# A nanobody against the Flavobacterium bleomycin resistance protein

The surface this nanobody covers on the Flavobacterium bleomycin resistance protein combines a short, charged helix, neighbouring polar loops and strands bearing exposed leucines.

Target: MITAVISKLPMRNRQVTLDFYTQLLGFRELGNAFYPYYLMLERDSHELHFFLHETLNPKENDGQLYLRTTAIDALYNEYLSKNTPIHPNGVLETKAWGQREFSLLDPDHNLLTFGQAI

Starting nanobody: QVQLVESGGGSVQAGGSLRLSCAASGNIFSRYAMGWFRQGPGKEREGVASIDTSDGSTYYTDSVKGRFTISQDNAKNTIYLQMNSLKPEDTAMYFCAGRRIRFGGLIPEEDVAYWGRGTQVTVSS

A model of the two together, with the target as the first chain:
């Protein structure tokens, strides 16, 4: 019986990733113990983890995540109000396949795509 | 490591045509979006055309739509830019560029992982 699936993405700098996700994306740090090479975050009862990869080339990073939401316009407005850097090719738009989506890159160029079925 | 080599530049009179080629080292096309940028005299470099080499989707800046066509030959690991109905304002150094397939649309300059050295296109009136 699988009870959860948790994504693990690379990060080059623990503090930079922590700050980006908590200040700009509304995540919170999980855990009672500090792990210098690992980071566990949570938003809306969903976990996202990071492992340290200091020599990662962001322009070669294939890390990706698709996040489903029930309130995509509200989420987009939240991120705009925080000055979260939405990718210029990823502005909020309804796609031909019936998803309303927007996208951004984190500091290590992991791609986050947020979507709501329309 | 990826190397990009452009060819096919030259001089042509307005209304003429040129075809640029960009050969990429290695078999990278399934994992990269490719494109063309240009930089005119005294101007900033701008994206011209992009192709997602995995599915063939193409994108163009407005000033070249209907005149330029980007295409690919996966067997030769090469992309092309067919430039028709050339105008003096198309005069520029043209650069081949590549980045990991992430987004649709024209490749933003800040996303580019690999650049070619450029090939000059000159269109006389």

Every structure and outcome here is a model's prediction, plausible but never measured. Numbering is sequential along each chain, not an antibody scheme. Target residues are labelled as such; all others belong to the nanobody.

Initially, CDR3 makes most of the contacts, reaching from target Lys59, Glu60 and Asp62 to target His87, Asn89, Leu105 and Leu111. Each step mutates the running best, beginning with this design. Mutations lie in CDR3 unless stated otherwise.

## Step 1: p.Arg102Ser

The mutation p.Arg102Ser ranks worse. Arg102 hydrogen-bonds to the backbone of target Asn61, Gly63 and His109, which serine is probably too short to reach. The variant has no reliable placement, and the starting design stays.

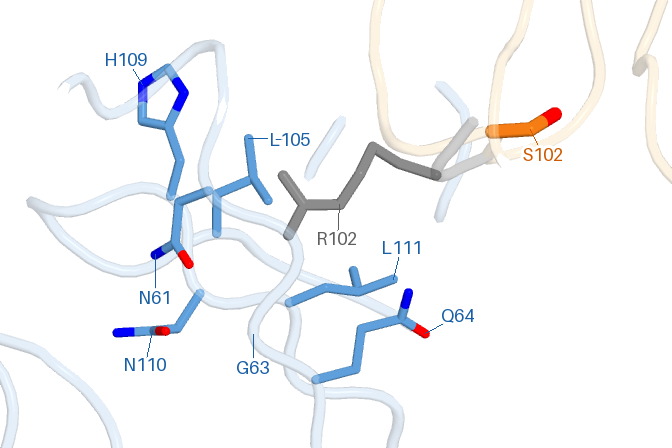
Close-up of p.Arg102Ser near target Asn61, Gly63 and His109, with the old side chain gray, the new one orange and target residues blue. Dashes in these pictures mark polar contacts in a single prediction; the text goes by what most predictions agree on, which may be fewer bonds.

## Step 2: p.Arg100Tyr and p.Leu106Trp

Together, p.Arg100Tyr and p.Leu106Trp are predicted to be damaging and are dropped. Tyrosine cannot reproduce the salt bridges from Arg100 to target Glu60 and Asp62, while tryptophan adds bulk where the Leu106 backbone bonds to target Asn89. The complex becomes uncertain, and either mutation could be responsible.

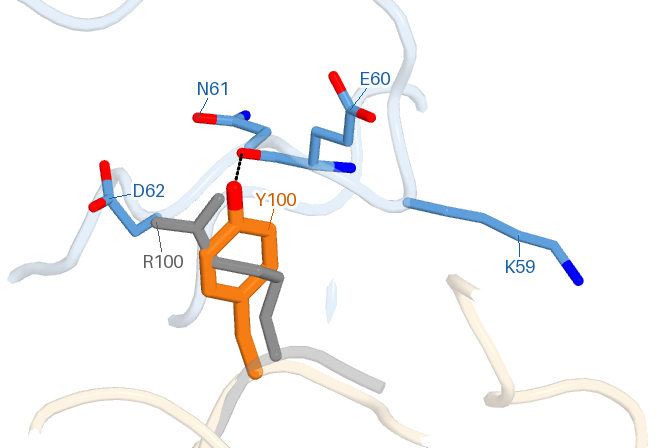
Position 100, showing p.Arg100Tyr beside target Glu60 and Asp62.

## Step 3: p.Phe103Leu and p.Tyr114Lys

With p.Phe103Leu and p.Tyr114Lys, the design ranks far better and becomes the running best. Leu103 keeps phenylalanine's packing against target His87, Asn89, Ser103 and Leu111, giving up target Leu105. Lys114 replaces tyrosine's hydrogen bond and packing at target Glu60 with a salt bridge.

Elsewhere, Tyr32 in CDR1 now rests against target Glu60, and Arg99 hydrogen-bonds to target Asn89. Charge pairing plausibly helps, but neither mutation can be credited alone.

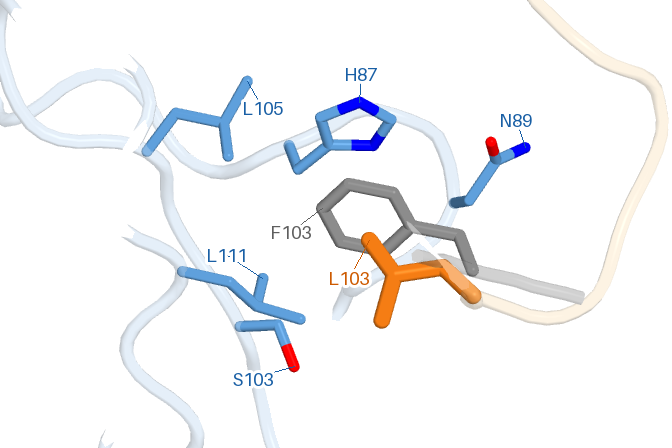
The site of p.Phe103Leu among target His87, Asn89, Ser103, Leu105 and Leu111.

## Step 4: p.Ile101Asn and p.Leu103His

The pair p.Ile101Asn and p.Leu103His ranks far worse and is discarded. Ile101 lies against target Leu105 and Leu111, and Leu103 shares the latter. Making both positions polar probably undermines this hydrophobic contact, though the variant cannot be placed confidently enough to tell.

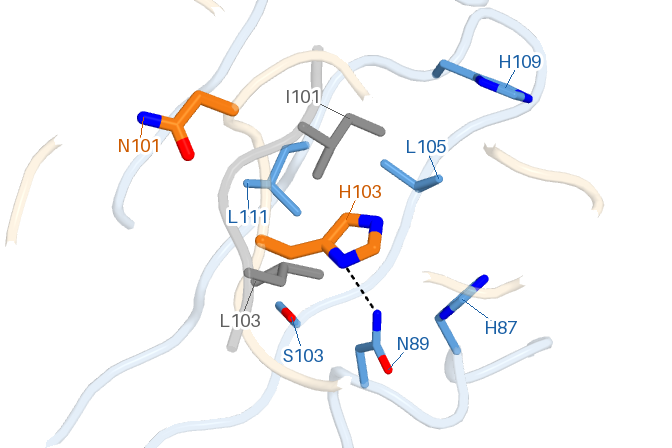
Both p.Ile101Asn and p.Leu103His, with target His87, Leu105 and Leu111.

## Step 5: p.Arg102Asn

On its own, p.Arg102Asn ranks worse, leaving the running best unchanged. Neither arginine nor asparagine holds a stable target contact here. Tyr32 loses its packing on target Glu60, hinting at an indirect effect, but the contacts explain little.

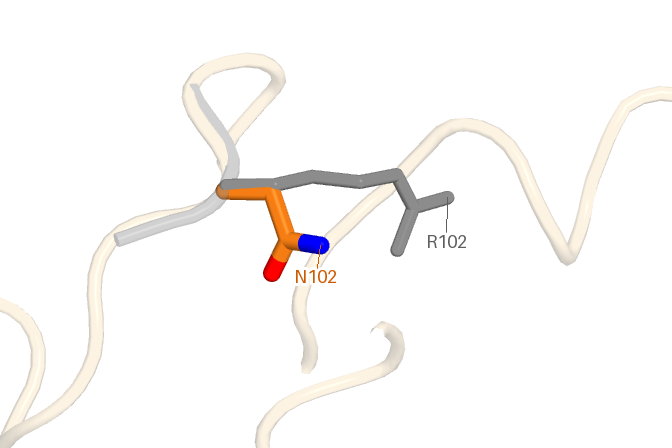
Close-up of p.Arg102Asn, with no target residue near enough to draw.

## Step 6: p.Ile101His and p.Lys114Tyr

Combining p.Ile101His with p.Lys114Tyr is predicted to be damaging, so neither is kept. His101 abandons the target leucines and only grazes target Gln64. Tyr114 trades the salt bridge to target Glu60 for a hydrogen bond and packing.

Arg102 picks up target Leu111 and the backbone of target His109, but the contacts Tyr32 and Arg99 gained in step 3 disappear.

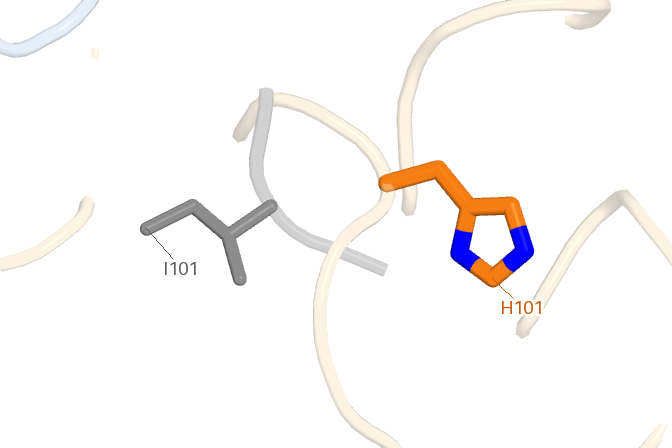
The p.Ile101His site, with the old binder laid onto the new pose and no target residue within drawing range.

## Step 7: p.Ile101Lys and p.Pro108Leu

Introducing p.Ile101Lys and p.Pro108Leu is predicted to be advantageous, and both enter the running best. Lys101 also leaves the target leucines and just brushes target Gln64. At position 108, packing shifts from target His87 and Asn89 to target His87 and Pro88, a ring-lined surface suited to leucine.

Arg102 gains target Leu111 and bonds to the backbone of target Asn61 and His109, while Arg99 releases target Asn89. The benefit could come from either mutation or from this rearrangement.

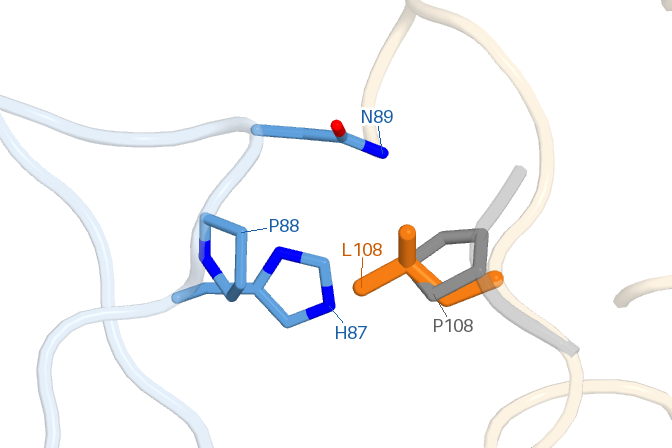
A view of p.Pro108Leu against target His87, Pro88 and Asn89.

## Step 8: p.Leu103Asp

The single mutation p.Leu103Asp ranks far worse and is rejected. Leucine's packing on target His87, Asn89 and Leu111 gives way to a carboxylate near target Glu101. Arg102 meets target Leu105 but loses its bonds to the backbone of target Asn61 and His109, and Gly104 loses target Asn89. Charge repulsion and lost hydrophobic contact probably both contribute.

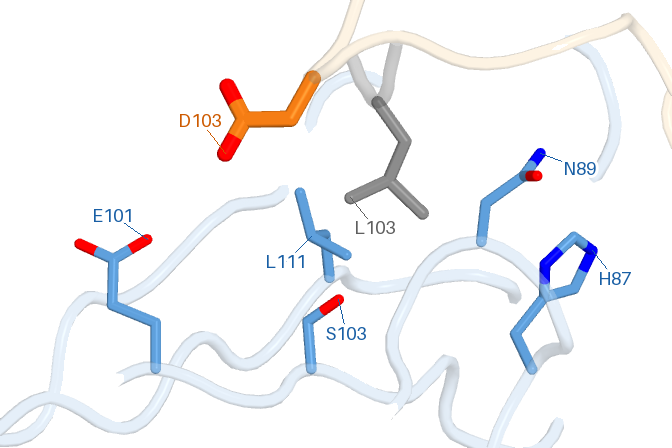
Close-up of p.Leu103Asp with target His87, Asn89, Glu101 and Leu111.

## Step 9: p.Val112Ala

The mutation p.Val112Ala is predicted to be tolerated, ranking about level. Both residues only skim target Lys59, so valine's extra bulk seems to add little. The running best keeps valine.

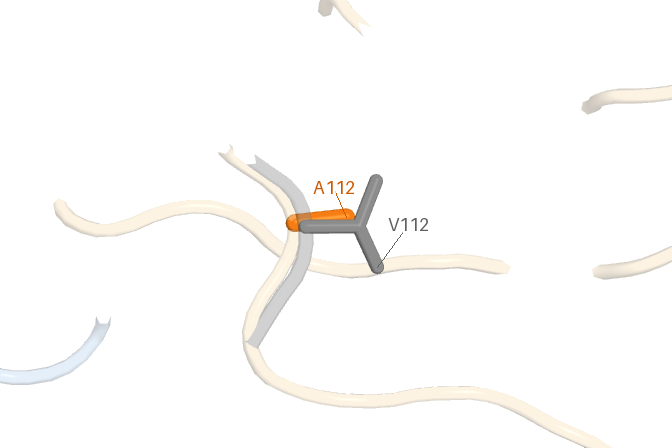
The p.Val112Ala site, where no target residue is close enough to show.

## Step 10: p.Arg100Tyr and p.Arg102Asn

Pairing p.Arg100Tyr with p.Arg102Asn leaves the ranking essentially unchanged, and neither is adopted. Tyr100 still lies against target Glu60, without the salt bridges. Asn102 gives up arginine's bonds to the target backbone and makes only glancing contact with target Gln64 and Leu111.

Leu103 loses target Asn89, and Tyr32 switches from target Glu60 to Gln64. Meanwhile, Lys101 gains hydrogen bonds to the backbone of target Pro58 and Asn61, which may compensate.

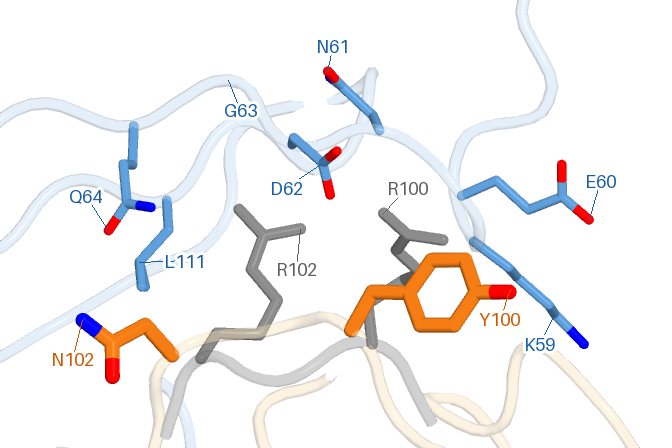
Both p.Arg100Tyr and p.Arg102Asn, near target Glu60, Asp62, Gln64 and Leu111.

## Step 11: p.Arg102Met and p.Asp111Arg

The variant carrying p.Arg102Met and p.Asp111Arg ranks far worse and is set aside. Methionine cannot donate arginine's hydrogen bonds to the target backbone, and Arg111 reverses the charge of an aspartate that bonds to target His87. No dependable complex emerges to separate these effects.

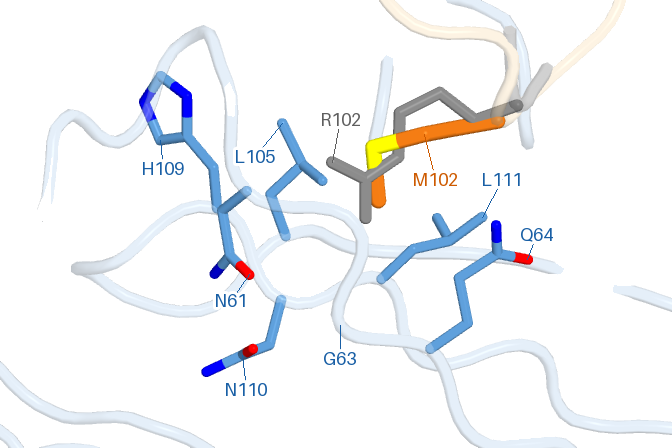
Position 102, showing p.Arg102Met near target Asn61, Gly63, His109 and Leu111.

## Step 12: p.Asp111Arg and p.Lys114Phe

Together, p.Asp111Arg and p.Lys114Phe are predicted to be very damaging and go no further. They remove the aspartate partnering target His87 and the lysine pairing with target Glu60, and placement is again uncertain. Arg111 is common to this step and the previous one, which makes it suspect without isolating it.

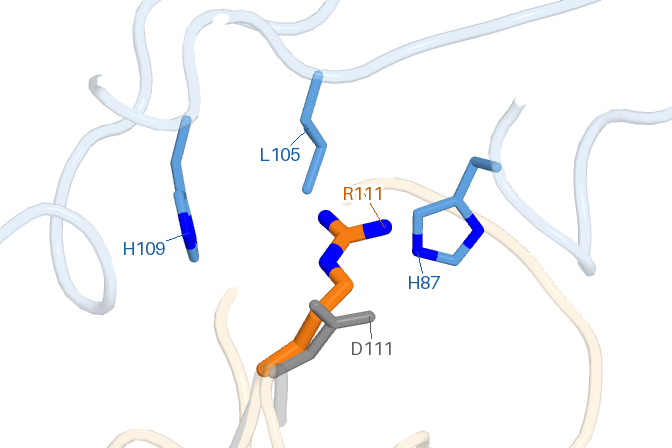
The p.Asp111Arg variant laid onto the earlier design's pose, with target His87, Leu105 and His109.

## Step 13: p.Thr53Arg

In CDR2, p.Thr53Arg ranks better and joins the running best. Neither residue contacts the target consistently, so the effect is presumably indirect. Lys101 now hydrogen-bonds to the backbone of target Pro58 and Asn61 and lies along target Leu105, while Arg102 relinquishes its packing on target Leu111 and its bonds to target Asn61 and His109. The contacts do not reveal why this handover happens.

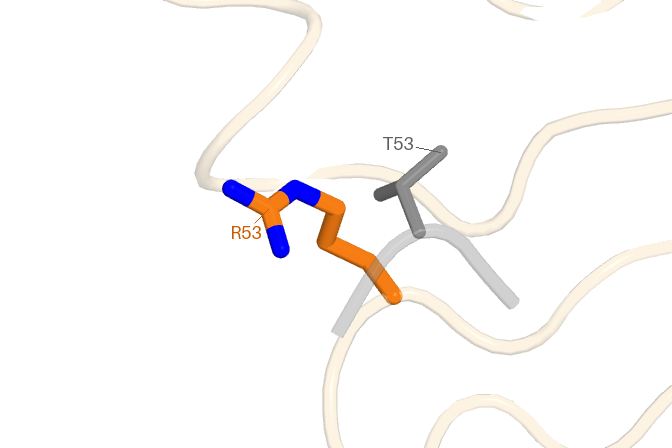
Close-up of p.Thr53Arg, with no target residue near enough to appear.

## Step 14: p.Arg102Asn and p.Gly104Ser

Adding p.Arg102Asn and p.Gly104Ser is predicted to be tolerated, with no real gain, so the running best stands. Arg102 is now marginal at target Gln64 and Leu111, and asparagine hydrogen-bonds to that glutamine. Ser104 preserves glycine's bond to target Asn89, which uses the nanobody's backbone and needs no particular side chain.

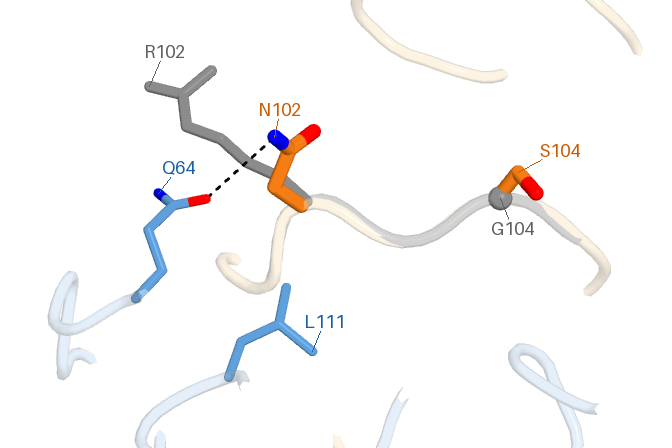
Both p.Arg102Asn and p.Gly104Ser, with target Gln64 and Leu111.

## Step 15: p.Lys101Glu and p.Glu110His

With p.Lys101Glu and p.Glu110His, the design ranks far worse, and both are dropped. Glutamate cannot donate lysine's hydrogen bonds to target Pro58 and Asn61. It also leaves target Leu105 and His109, merely grazing target Gln64, and Arg102 resumes its earlier contacts. Position 110 only brushes target Lys59 before and after, so position 101 is the likelier cause.

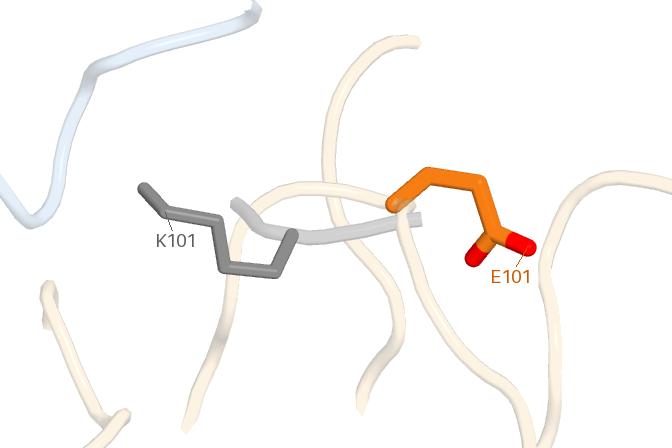
The p.Lys101Glu site, with the old binder laid onto the new pose and no target residue close enough to draw.

## Step 16: p.Lys101Ser and p.Leu108Lys

The combination of p.Lys101Ser and p.Leu108Lys is predicted to be strongly damaging and is not retained. Short Ser101 keeps none of lysine's contacts, and Lys108 leaves target His87 and Pro88 for target Asn89. Either loss could matter.

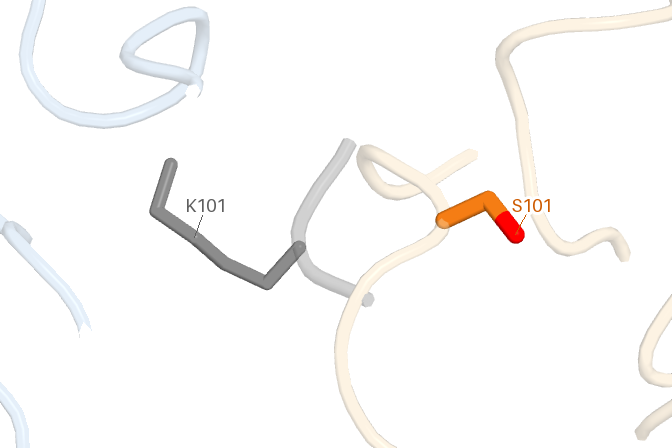
The p.Lys101Ser site after laying the old binder onto the new pose, with no target residue in drawing range.

## Step 17: p.Leu108Phe

The mutation p.Leu108Phe ranks worse, so leucine stays. Both side chains rest against target His87 and Pro88. The larger, rigid ring may fit less well, though the contacts show no difference.

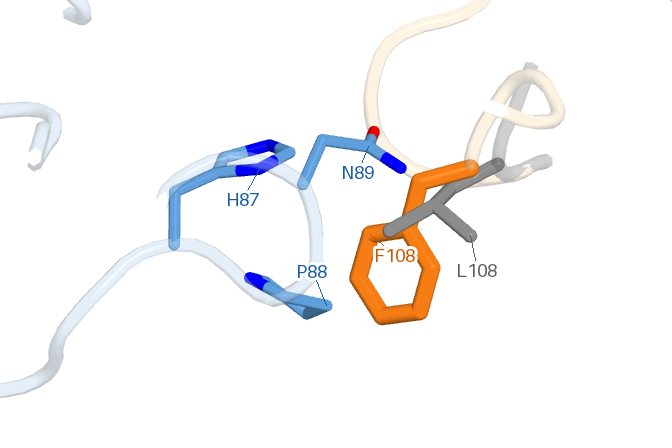
A view of p.Leu108Phe beside target His87, Pro88 and Asn89.

## The resulting design

The best design comes from step 13 and carries p.Thr53Arg, p.Ile101Lys, p.Phe103Leu, p.Pro108Leu and p.Tyr114Lys. It ranks far better than the start, with moderate confidence in its predicted interface.

Final nanobody: QVQLVESGGGSVQAGGSLRLSCAASGNIFSRYAMGWFRQGPGKEREGVASIDRSDGSTYYTDSVKGRFTISQDNAKNTIYLQMNSLKPEDTAMYFCAGRRKRLGGLILEEDVAKWGRGTQVTVSS

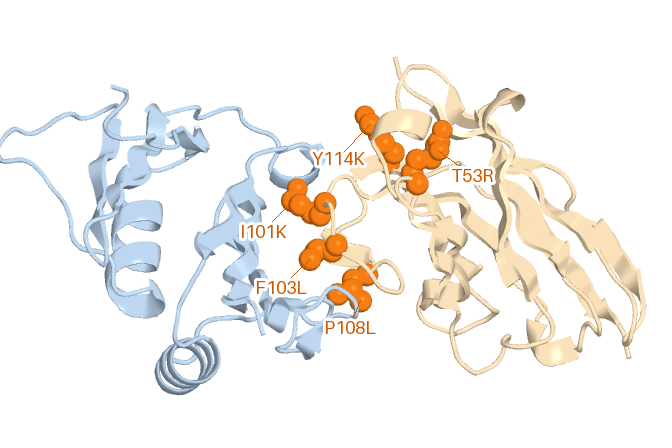
The whole final complex, with the target pale blue, the nanobody pale orange and side chains that differ from the start as orange spheres.

## What this target wants from a binder

The predictions favor positive charge around target Glu60 and Asp62, supplied by Lys114 and Arg100, with Tyr32 alongside. Arg100 appears replaceable in at least one combination. At position 101 they favor lysine, whose long chain can lie on target Leu105 and donate hydrogen bonds to the target backbone.

Around target His87, Pro88 and Leu111, they favor medium-sized hydrophobic side chains, namely Leu103 and Leu108. Asp111 bonds to target His87, and the backbone at 104 and 106 holds target Asn89. Arg53 is favored without steady contact, position 112 tolerates alanine, and the need for Arg102 depends on the surrounding design.

The clearest things to avoid are an acid at 103 and phenylalanine at 108. Paired mutations also argue, less directly, against short or acidic residues at 101, lysine at 108, arginine at 111 and aromatics at 114.